# Substitutions in a nanobody against the HigA antidote protein

The target is the bacterial addiction module antidote protein HigA.

Target sequence: MNKREIPLIHPGEILLEDWLKPLGISQYALAKAIDVPPRRINEIILGKRGISADTALRLGAFFNTDAQSWLNLQSHYDAETARIALAPTLAHIVPFRAAGTAASV

Starting nanobody, numbered sequentially along the chain: QVQLVESGGGLVQPGGSLRLSCAASGFTIRDYVMTWVRQAPGKGPEWIAVILRRYYSMRTDSTKGRFTISRDNAKNTLYLQMTSLKPEDTALYYCAKGVRIDALGKYRGPGTQVTVSS

Backbone model:
Amino acid sequence: MNKREIPLIHPGEILLEDWLKPLGISQYALAKAIDVPPRRINEIILGKRGISADTALRLGAFFNTDAQSWLNLQSHYDAETARIALAPTLAHIVPFRAAGTAASV
Amino acid sequence: QVQLVESGGGLVQPGGSLRLSCAASGFTIRDYVMTWVRQAPGKGPEWIAVILRRYYSMRTDSTKGRFTISRDNAKNTLYLQMTSLKPEDTALYYCAKGVRIDALGKYRGPGTQVTVSS
């Protein structure tokens, strides 16, 4: 009964469910406020587009969050998505036997 | 009934560190967005850091990365680790359930005072 596995969350779900909805902000109002096409916000929320540095900075200015917080959400999503897709390949990669073993000090 | 009780505030010199705690009862903090907020004298409330569902967190740009939010689900307790404290950090610090910190913020604690002074 291990419950520590956390479902993978696209940053768009965090933007919609944890910021926009609780604050009563529509996708259109956000797009207008940060001066981007509404399609950009919609595609992020649908999980079809990632949060770029440009978007992270605009969201940071609007929400007074640091842009790195948004980029960290995206980076985590990208790394975990890739890990799932690469699992068979990664299983065959042999770890480097570190110079620490060979250098023994 | 929902209760939030902050502790760990106090008087500290510039450059110092403090760890604030927010003990929660009446709900499981793991399941909710939780926020640290501060209010300096004569100013409106300012959110500082938020911990999202599923262990993601975000922080305000105004503290320039000096403050870190975390939680201990086993103790049902929220934390704010503050470092490199400055006089402008002097404020009442409180935790809140959710991201709404305006006049409708019914789910907050009474706060713990942090005073940064040489």

All structures and binding outcomes here are computed predictions, not measurements.

## Variant 1

Does changing the binder's tyrosine 56 to proline and valine 99 to glutamate enhance predicted affinity over the starting design?

Result: No, it is diminished. Neither design settles into a reliable position on HigA, so contacts cannot explain the effect of these CDR2 and CDR3 substitutions. The starting design remains the baseline.

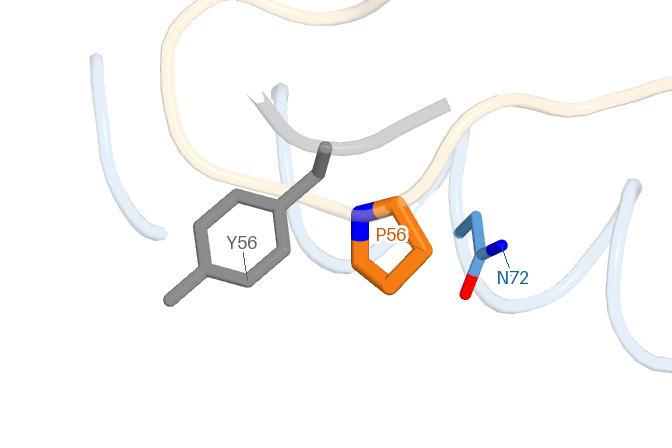
Tyrosine 56 to proline near target Asn72, with the old binder laid onto the new pose (old side chain gray, new one orange, target blue). Only one of the repeated predictions is pictured each time, with dashes for its possible hydrogen bonds; the description keeps to bonds found in a majority of the models.

## Variant 2

Would tyrosine 56 to phenylalanine be a step backward for this binder?

Result: No, the prediction is more like standing still. This CDR2 substitution removes a hydroxyl and keeps the ring. The binder's placement stays uncertain, and the change is not kept.

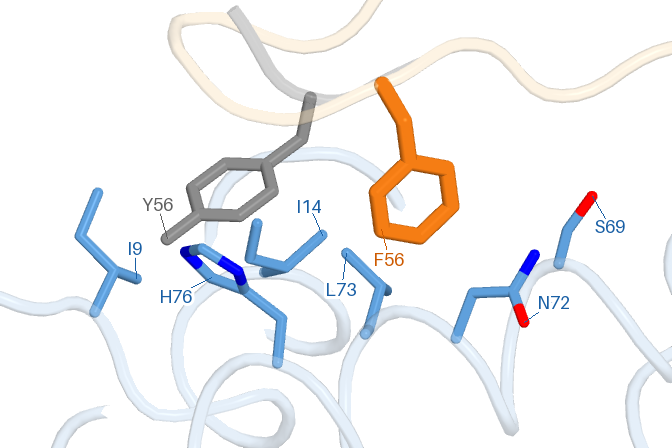
Tyrosine 56 to phenylalanine, with target residues including Ile14, Leu73 and His76.

## Variant 3

With arginine 53 to methionine and serine 57 to asparagine, is the binder expected to hold the target more tightly than the baseline does?

Result: No, less tightly. CDR2 loses a positive charge and gains an amide, but without a trustworthy structure the cause of the decline is unclear.

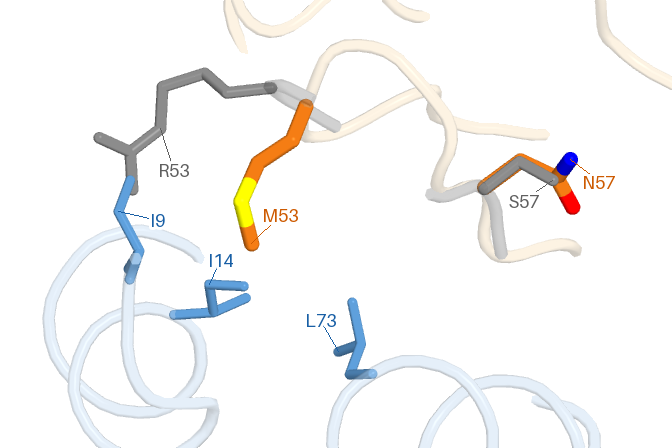
Arginine 53 to methionine and serine 57 to asparagine, with target Ile9, Ile14 and Leu73 and the old binder overlaid on the new pose.

## Variant 4

In which direction do tyrosine 55 to glycine and valine 99 to lysine push predicted binding?

Result: Upward, and both enter the baseline. Neither Gly55 in CDR2 nor Lys99 in CDR3 keeps a consistent contact with HigA. Glycine may let its loop bend into a more suitable shape, but the two effects cannot be separated here.

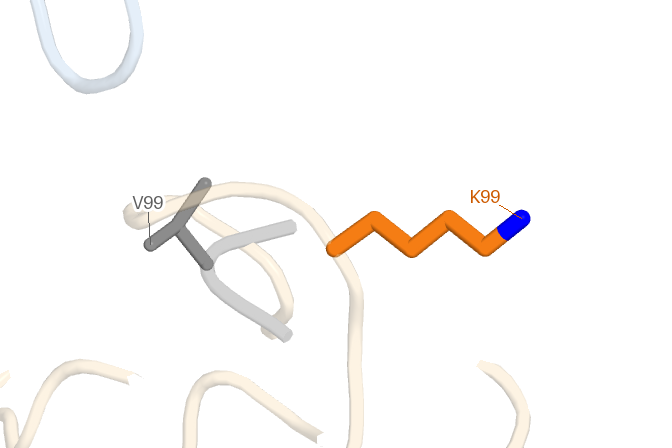
Valine 99 to lysine, with the old binder overlaid on the new pose and no target residue near enough to draw.

## Variant 5

Does the valine 50 to tryptophan variant show enhanced modelled affinity over the baseline?

Result: Yes, enhanced, and it becomes the baseline. In CDR2, Val50 makes no lasting contact, whereas Trp50 rests against target Trp19 and Thr65, taking over from the binder's Trp47. The large indole probably reaches a surface that valine is too short to cover.

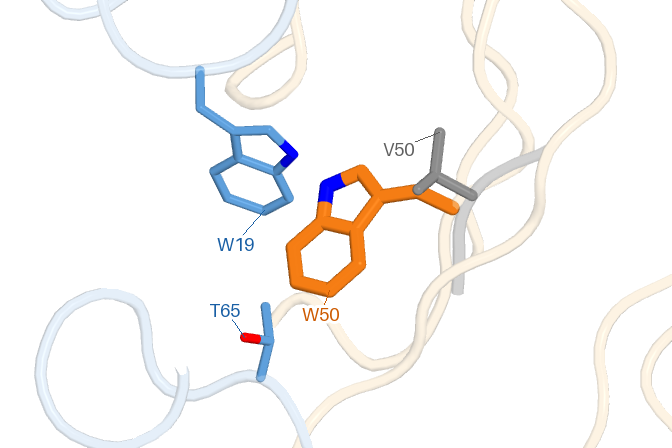
Valine 50 to tryptophan, with target Trp19 and Thr65.

## Variant 6

Would arginine 59 to histidine with isoleucine 101 to tyrosine set this binder back?

Result: Yes, predicted binding worsens. His59 in CDR2 keeps the backbone hydrogen bonds to target Asp66 and Ser69 but loses arginine's salt bridge and packing with Asp66. In CDR3, Tyr101 trades nonpolar contact with target Trp19 and Leu23 for a hydrogen bond to the backbone of target Phe63. The binder's Arg100 also lets go of target Pro22. Either substitution could be responsible.

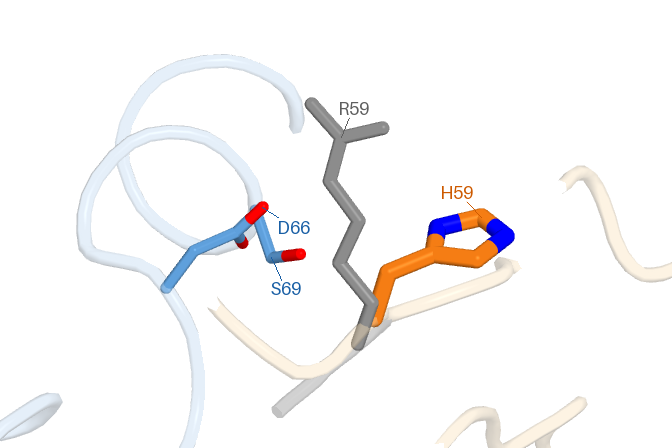
Arginine 59 to histidine, with target Asp66 and Ser69.

## Variant 7

Do arginine 100 to tyrosine and isoleucine 101 to leucine make the modelled binding tighter than the baseline's?

Result: No, looser. In CDR3, Arg100 lies against target Pro22 and hydrogen-bonds to its backbone, while Tyr100 only grazes target Pro22 and Leu23. Leu101 loses isoleucine's hold on target Trp19 and Leu23, which suggests that side-chain branching matters there. A new hydrogen bond from binder Tyr56 to target His76 apparently cannot compensate.

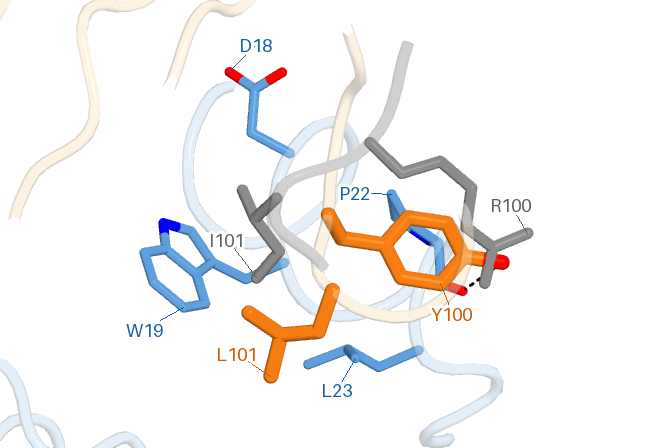
Arginine 100 to tyrosine and isoleucine 101 to leucine, with target Asp18, Trp19, Pro22 and Leu23.

## Variant 8

Which way do arginine 54 to lysine and isoleucine 101 to arginine move computed binding?

Result: Downward. Lys54 in CDR2 still meets target Ile9 and adds Pro7, but lacks arginine's salt bridge to target Glu13. The binder's Arg101 leaves target Trp19 and Leu23, plausibly because a charge suits that nonpolar patch poorly. The pair fares worse even though binder Arg53 and Lys99 gain polar contacts with target Asp18.

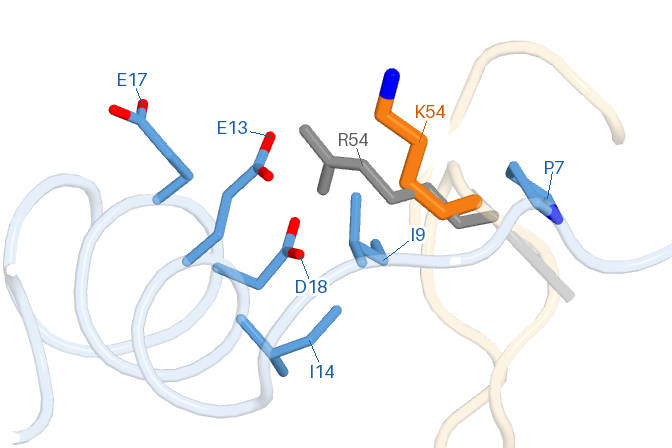
Arginine 54 to lysine, with target residues including Pro7, Ile9 and Glu13.

## Variant 9

Does methionine 58 to phenylalanine enhance predicted affinity over the baseline?

Result: Yes, and the substitution is carried forward. Met58 in CDR2 sits among target Trp19, Ser69, Trp70 and Leu73. Phe58 keeps these partners and also reaches target Ile14. A flat, rigid ring probably fills this largely hydrophobic pocket better than a flexible chain.

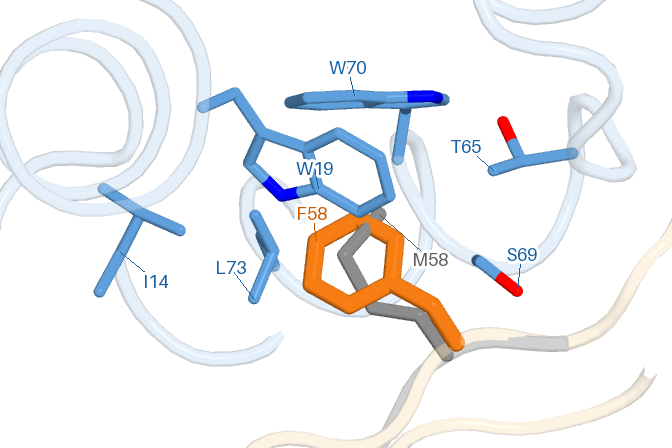
Methionine 58 to phenylalanine, with target residues including Ile14, Trp19, Trp70 and Leu73.

## Variant 10

Would tyrosine 56 to phenylalanine with arginine 59 to tyrosine be a step backward?

Result: No, a predicted step forward, and both CDR2 substitutions join the baseline. Phe56 gives up contact with target Ile6 and a hydrogen bond to the Pro7 backbone, keeps target Leu73 and His76, and gains Ile14. Without its hydroxyl, the ring may settle better on this nonpolar surface.

The binder's Tyr59 retains the backbone hydrogen bonds to target Asp66 and Ser69 but loses the salt bridge, which therefore seems dispensable. Neither substitution is tested alone on this baseline, so the credit belongs to the pair.

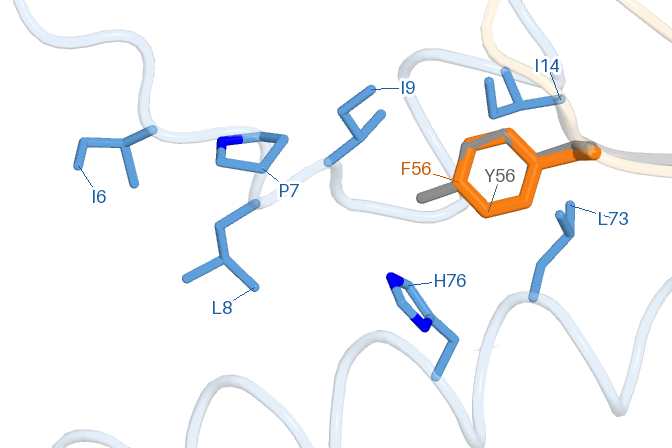
Tyrosine 56 to phenylalanine, with target residues including Pro7, Ile14, Leu73 and His76.

## Variant 11

Is the phenylalanine 58 to tryptophan variant predicted to bind more tightly than the baseline?

Result: No, far less tightly. The binder's Phe58 fits among target Ile14, Trp19, Ser69, Trp70 and Leu73, but with Trp58 the nanobody can no longer be placed reliably. The double ring is probably too large for the pocket.

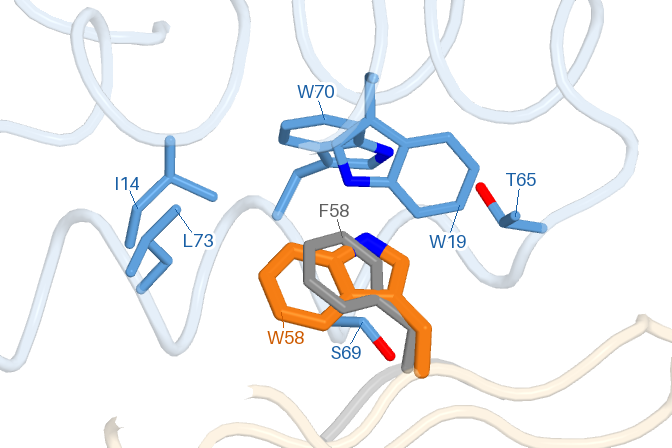
Phenylalanine 58 to tryptophan, with target residues including Trp19, Trp70 and Leu73.

## Variant 12

In which direction does lysine 99 to tyrosine push modelled binding?

Result: Nowhere; it stays about level. Lys99 in CDR3 merely brushes target Pro22, whereas Tyr99 lies against target Trp19, Pro22 and Leu23 and hydrogen-bonds to the Asp18 backbone. Binder Val33 and Arg53 also engage target Asp18, while binder Phe58 exchanges target Ile14 for Thr65. That shift may offset the gains. The baseline keeps Lys99.

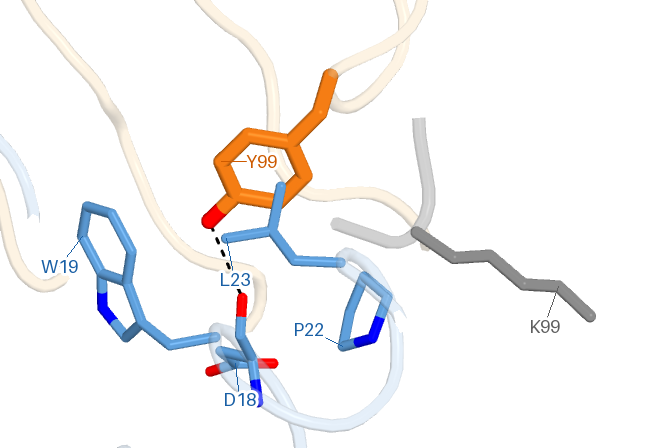
Lysine 99 to tyrosine, with target Asp18, Trp19, Pro22 and Leu23 and the old binder overlaid on the new pose.

## Variant 13

Does combining arginine 54 to lysine with phenylalanine 58 to leucine enhance computed affinity?

Result: No, it is greatly diminished, and the binder's placement becomes uncertain. In the baseline, Arg54 forms salt bridges with target Glu13 and Asp18. Lysine may span those acids less well, and leucine may underfill the pocket that binder Phe58 occupies, but their shares of the loss are unknown.

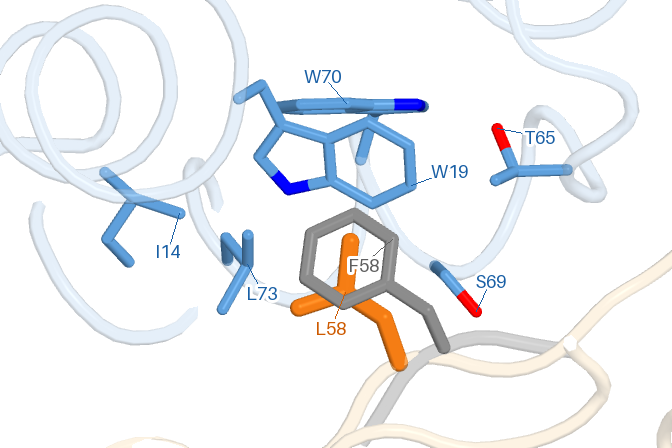
Phenylalanine 58 to leucine, with target residues including Ile14, Trp19 and Trp70.

## Variant 14

Would phenylalanine 58 to isoleucine with isoleucine 101 to methionine be a setback?

Result: Yes, predicted binding worsens sharply. The binder's Ile58 still touches target Trp19, Ser69 and Trp70 and adds Thr65, but misses Ile14 and Leu73. In CDR3, Met101 fails to hold target Trp19 and Leu23. Thinner packing at both hydrophobic sites is a likely cause.

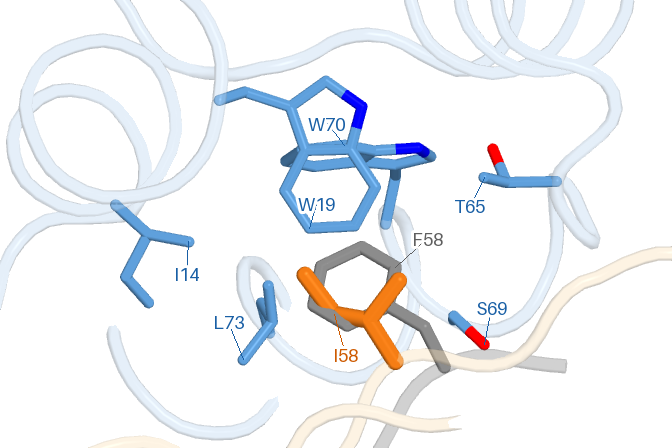
Phenylalanine 58 to isoleucine, with target residues including Ile14, Thr65 and Leu73.

## Variant 15

With phenylalanine 56 to proline and phenylalanine 58 to leucine, is binding expected to be tighter than the baseline's?

Result: No, much weaker. CDR2 loses both rings that cover target Ile14 and Leu73, and proline may also distort the loop. No dependable complex emerges, so these explanations remain tentative.

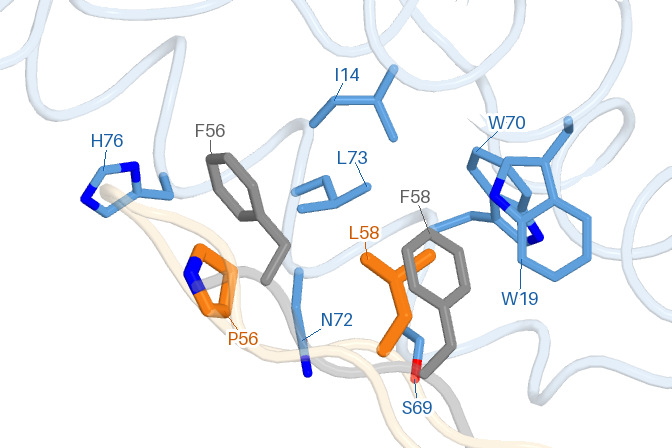
Phenylalanine 56 to proline and phenylalanine 58 to leucine, with target residues including Ile14, Trp19, Leu73 and His76.

## Variant 16

Which way does tryptophan 50 to asparagine move predicted binding?

Result: Steeply downward. In this baseline the binder's Trp50 leans on target Thr65, while Asn50 finds no stable partner. Binder Trp47 picks up Thr65 without rescuing the design. The size of the loss suggests that the indole may also brace the neighbouring binder residues.

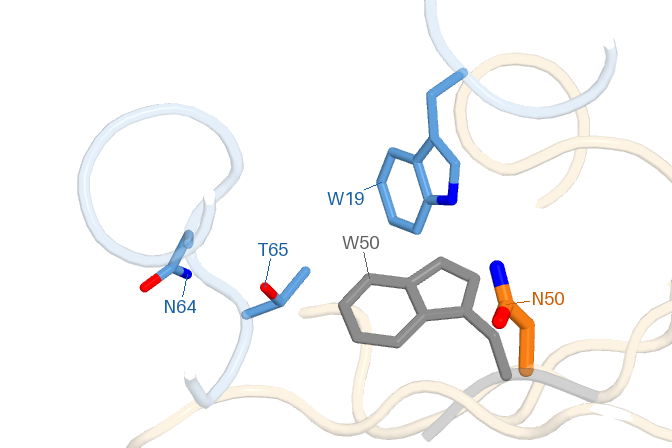
Tryptophan 50 to asparagine, with target Trp19, Asn64 and Thr65.

## Variant 17

Does the leucine 52 to asparagine variant show enhanced modelled affinity over the baseline?

Result: No, it is greatly diminished. Leu52 in CDR2 rests against target Asp18, and Asn52 hydrogen-bonds to it instead. Nearby contacts rearrange: binder Trp50 moves from target Thr65 to Asp18, binder Arg54 loses its salt bridge to target Glu13, and binder Phe56 leaves target Ile14. Leucine's nonpolar bulk appears to keep the loop aligned in a way the new bond cannot.

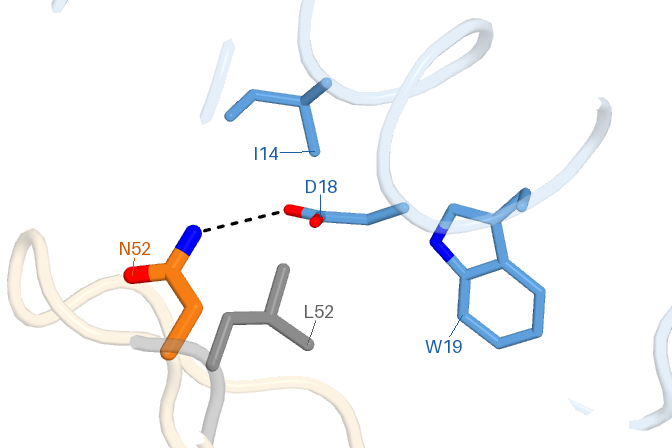
Leucine 52 to asparagine, with target Ile14, Asp18 and Trp19.

## Variant 18

Would glycine 55 to tyrosine with phenylalanine 58 to methionine be a step backward?

Result: Yes, predicted binding worsens greatly. Both substitutions restore starting residues in CDR2. Met58 falls short of target Ile14, and Tyr55, like glycine, has no consistent target partner. Binder Leu52, Arg54 and Phe56 also lose target Asp18, Glu13 and Ile14, respectively. Variant 9 suggests that methionine explains some of the loss, and tyrosine may add strain in the loop.

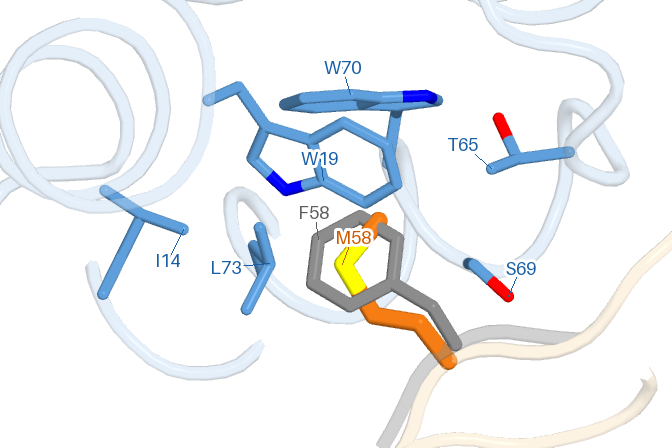
Phenylalanine 58 to methionine, with target residues including Ile14, Trp19 and Leu73.

## Which design comes out on top?

Variant 10 is the best, with far better predicted binding than the start and a confidently modelled interface. It carries valine 50 to tryptophan, tyrosine 55 to glycine, tyrosine 56 to phenylalanine, methionine 58 to phenylalanine, arginine 59 to tyrosine and valine 99 to lysine.

Final sequence: QVQLVESGGGLVQPGGSLRLSCAASGFTIRDYVMTWVRQAPGKGPEWIAWILRRGFSFYTDSTKGRFTISRDNAKNTLYLQMTSLKPEDTALYYCAKGKRIDALGKYRGPGTQVTVSS

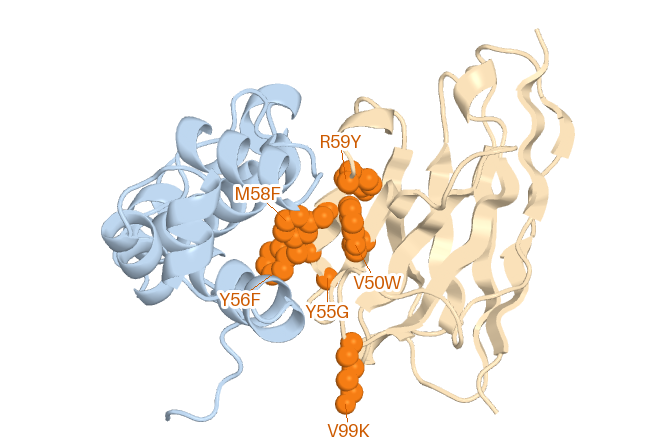
The final complex, with the target pale blue, the binder pale orange and side chains that differ from the start as orange spheres.

## What does HigA want from a binder?

The predictions favor a closely fitted, largely hydrophobic CDR2. At its centre, binder Phe58 fills the pocket formed by target Ile14, Trp19, Ser69, Trp70 and Leu73, while binder Phe56 covers the adjoining surface out to target His76. Bulky, nonpolar Trp50 and Leu52 support this face of the binder, and glycine at position 55 may help the loop fit.

Around that core, the favored design pairs binder Arg54 with target Glu13 and Asp18. Binder position 59 uses its backbone to bond to target Asp66 and Ser69, and framework Asp61 also touches that aspartate. In CDR3, Arg100 holds target Pro22, and Ile101 covers target Trp19 and Leu23.

The predictions argue most directly against tryptophan at binder position 58 and asparagine at 50 or 52. Leucine or isoleucine at 58, lysine at 54 and every replacement tried for Ile101 also fare worse, though only tested alongside other substitutions. Overall, they favor preserving the fit of the hydrophobic core over adding contacts that disturb it.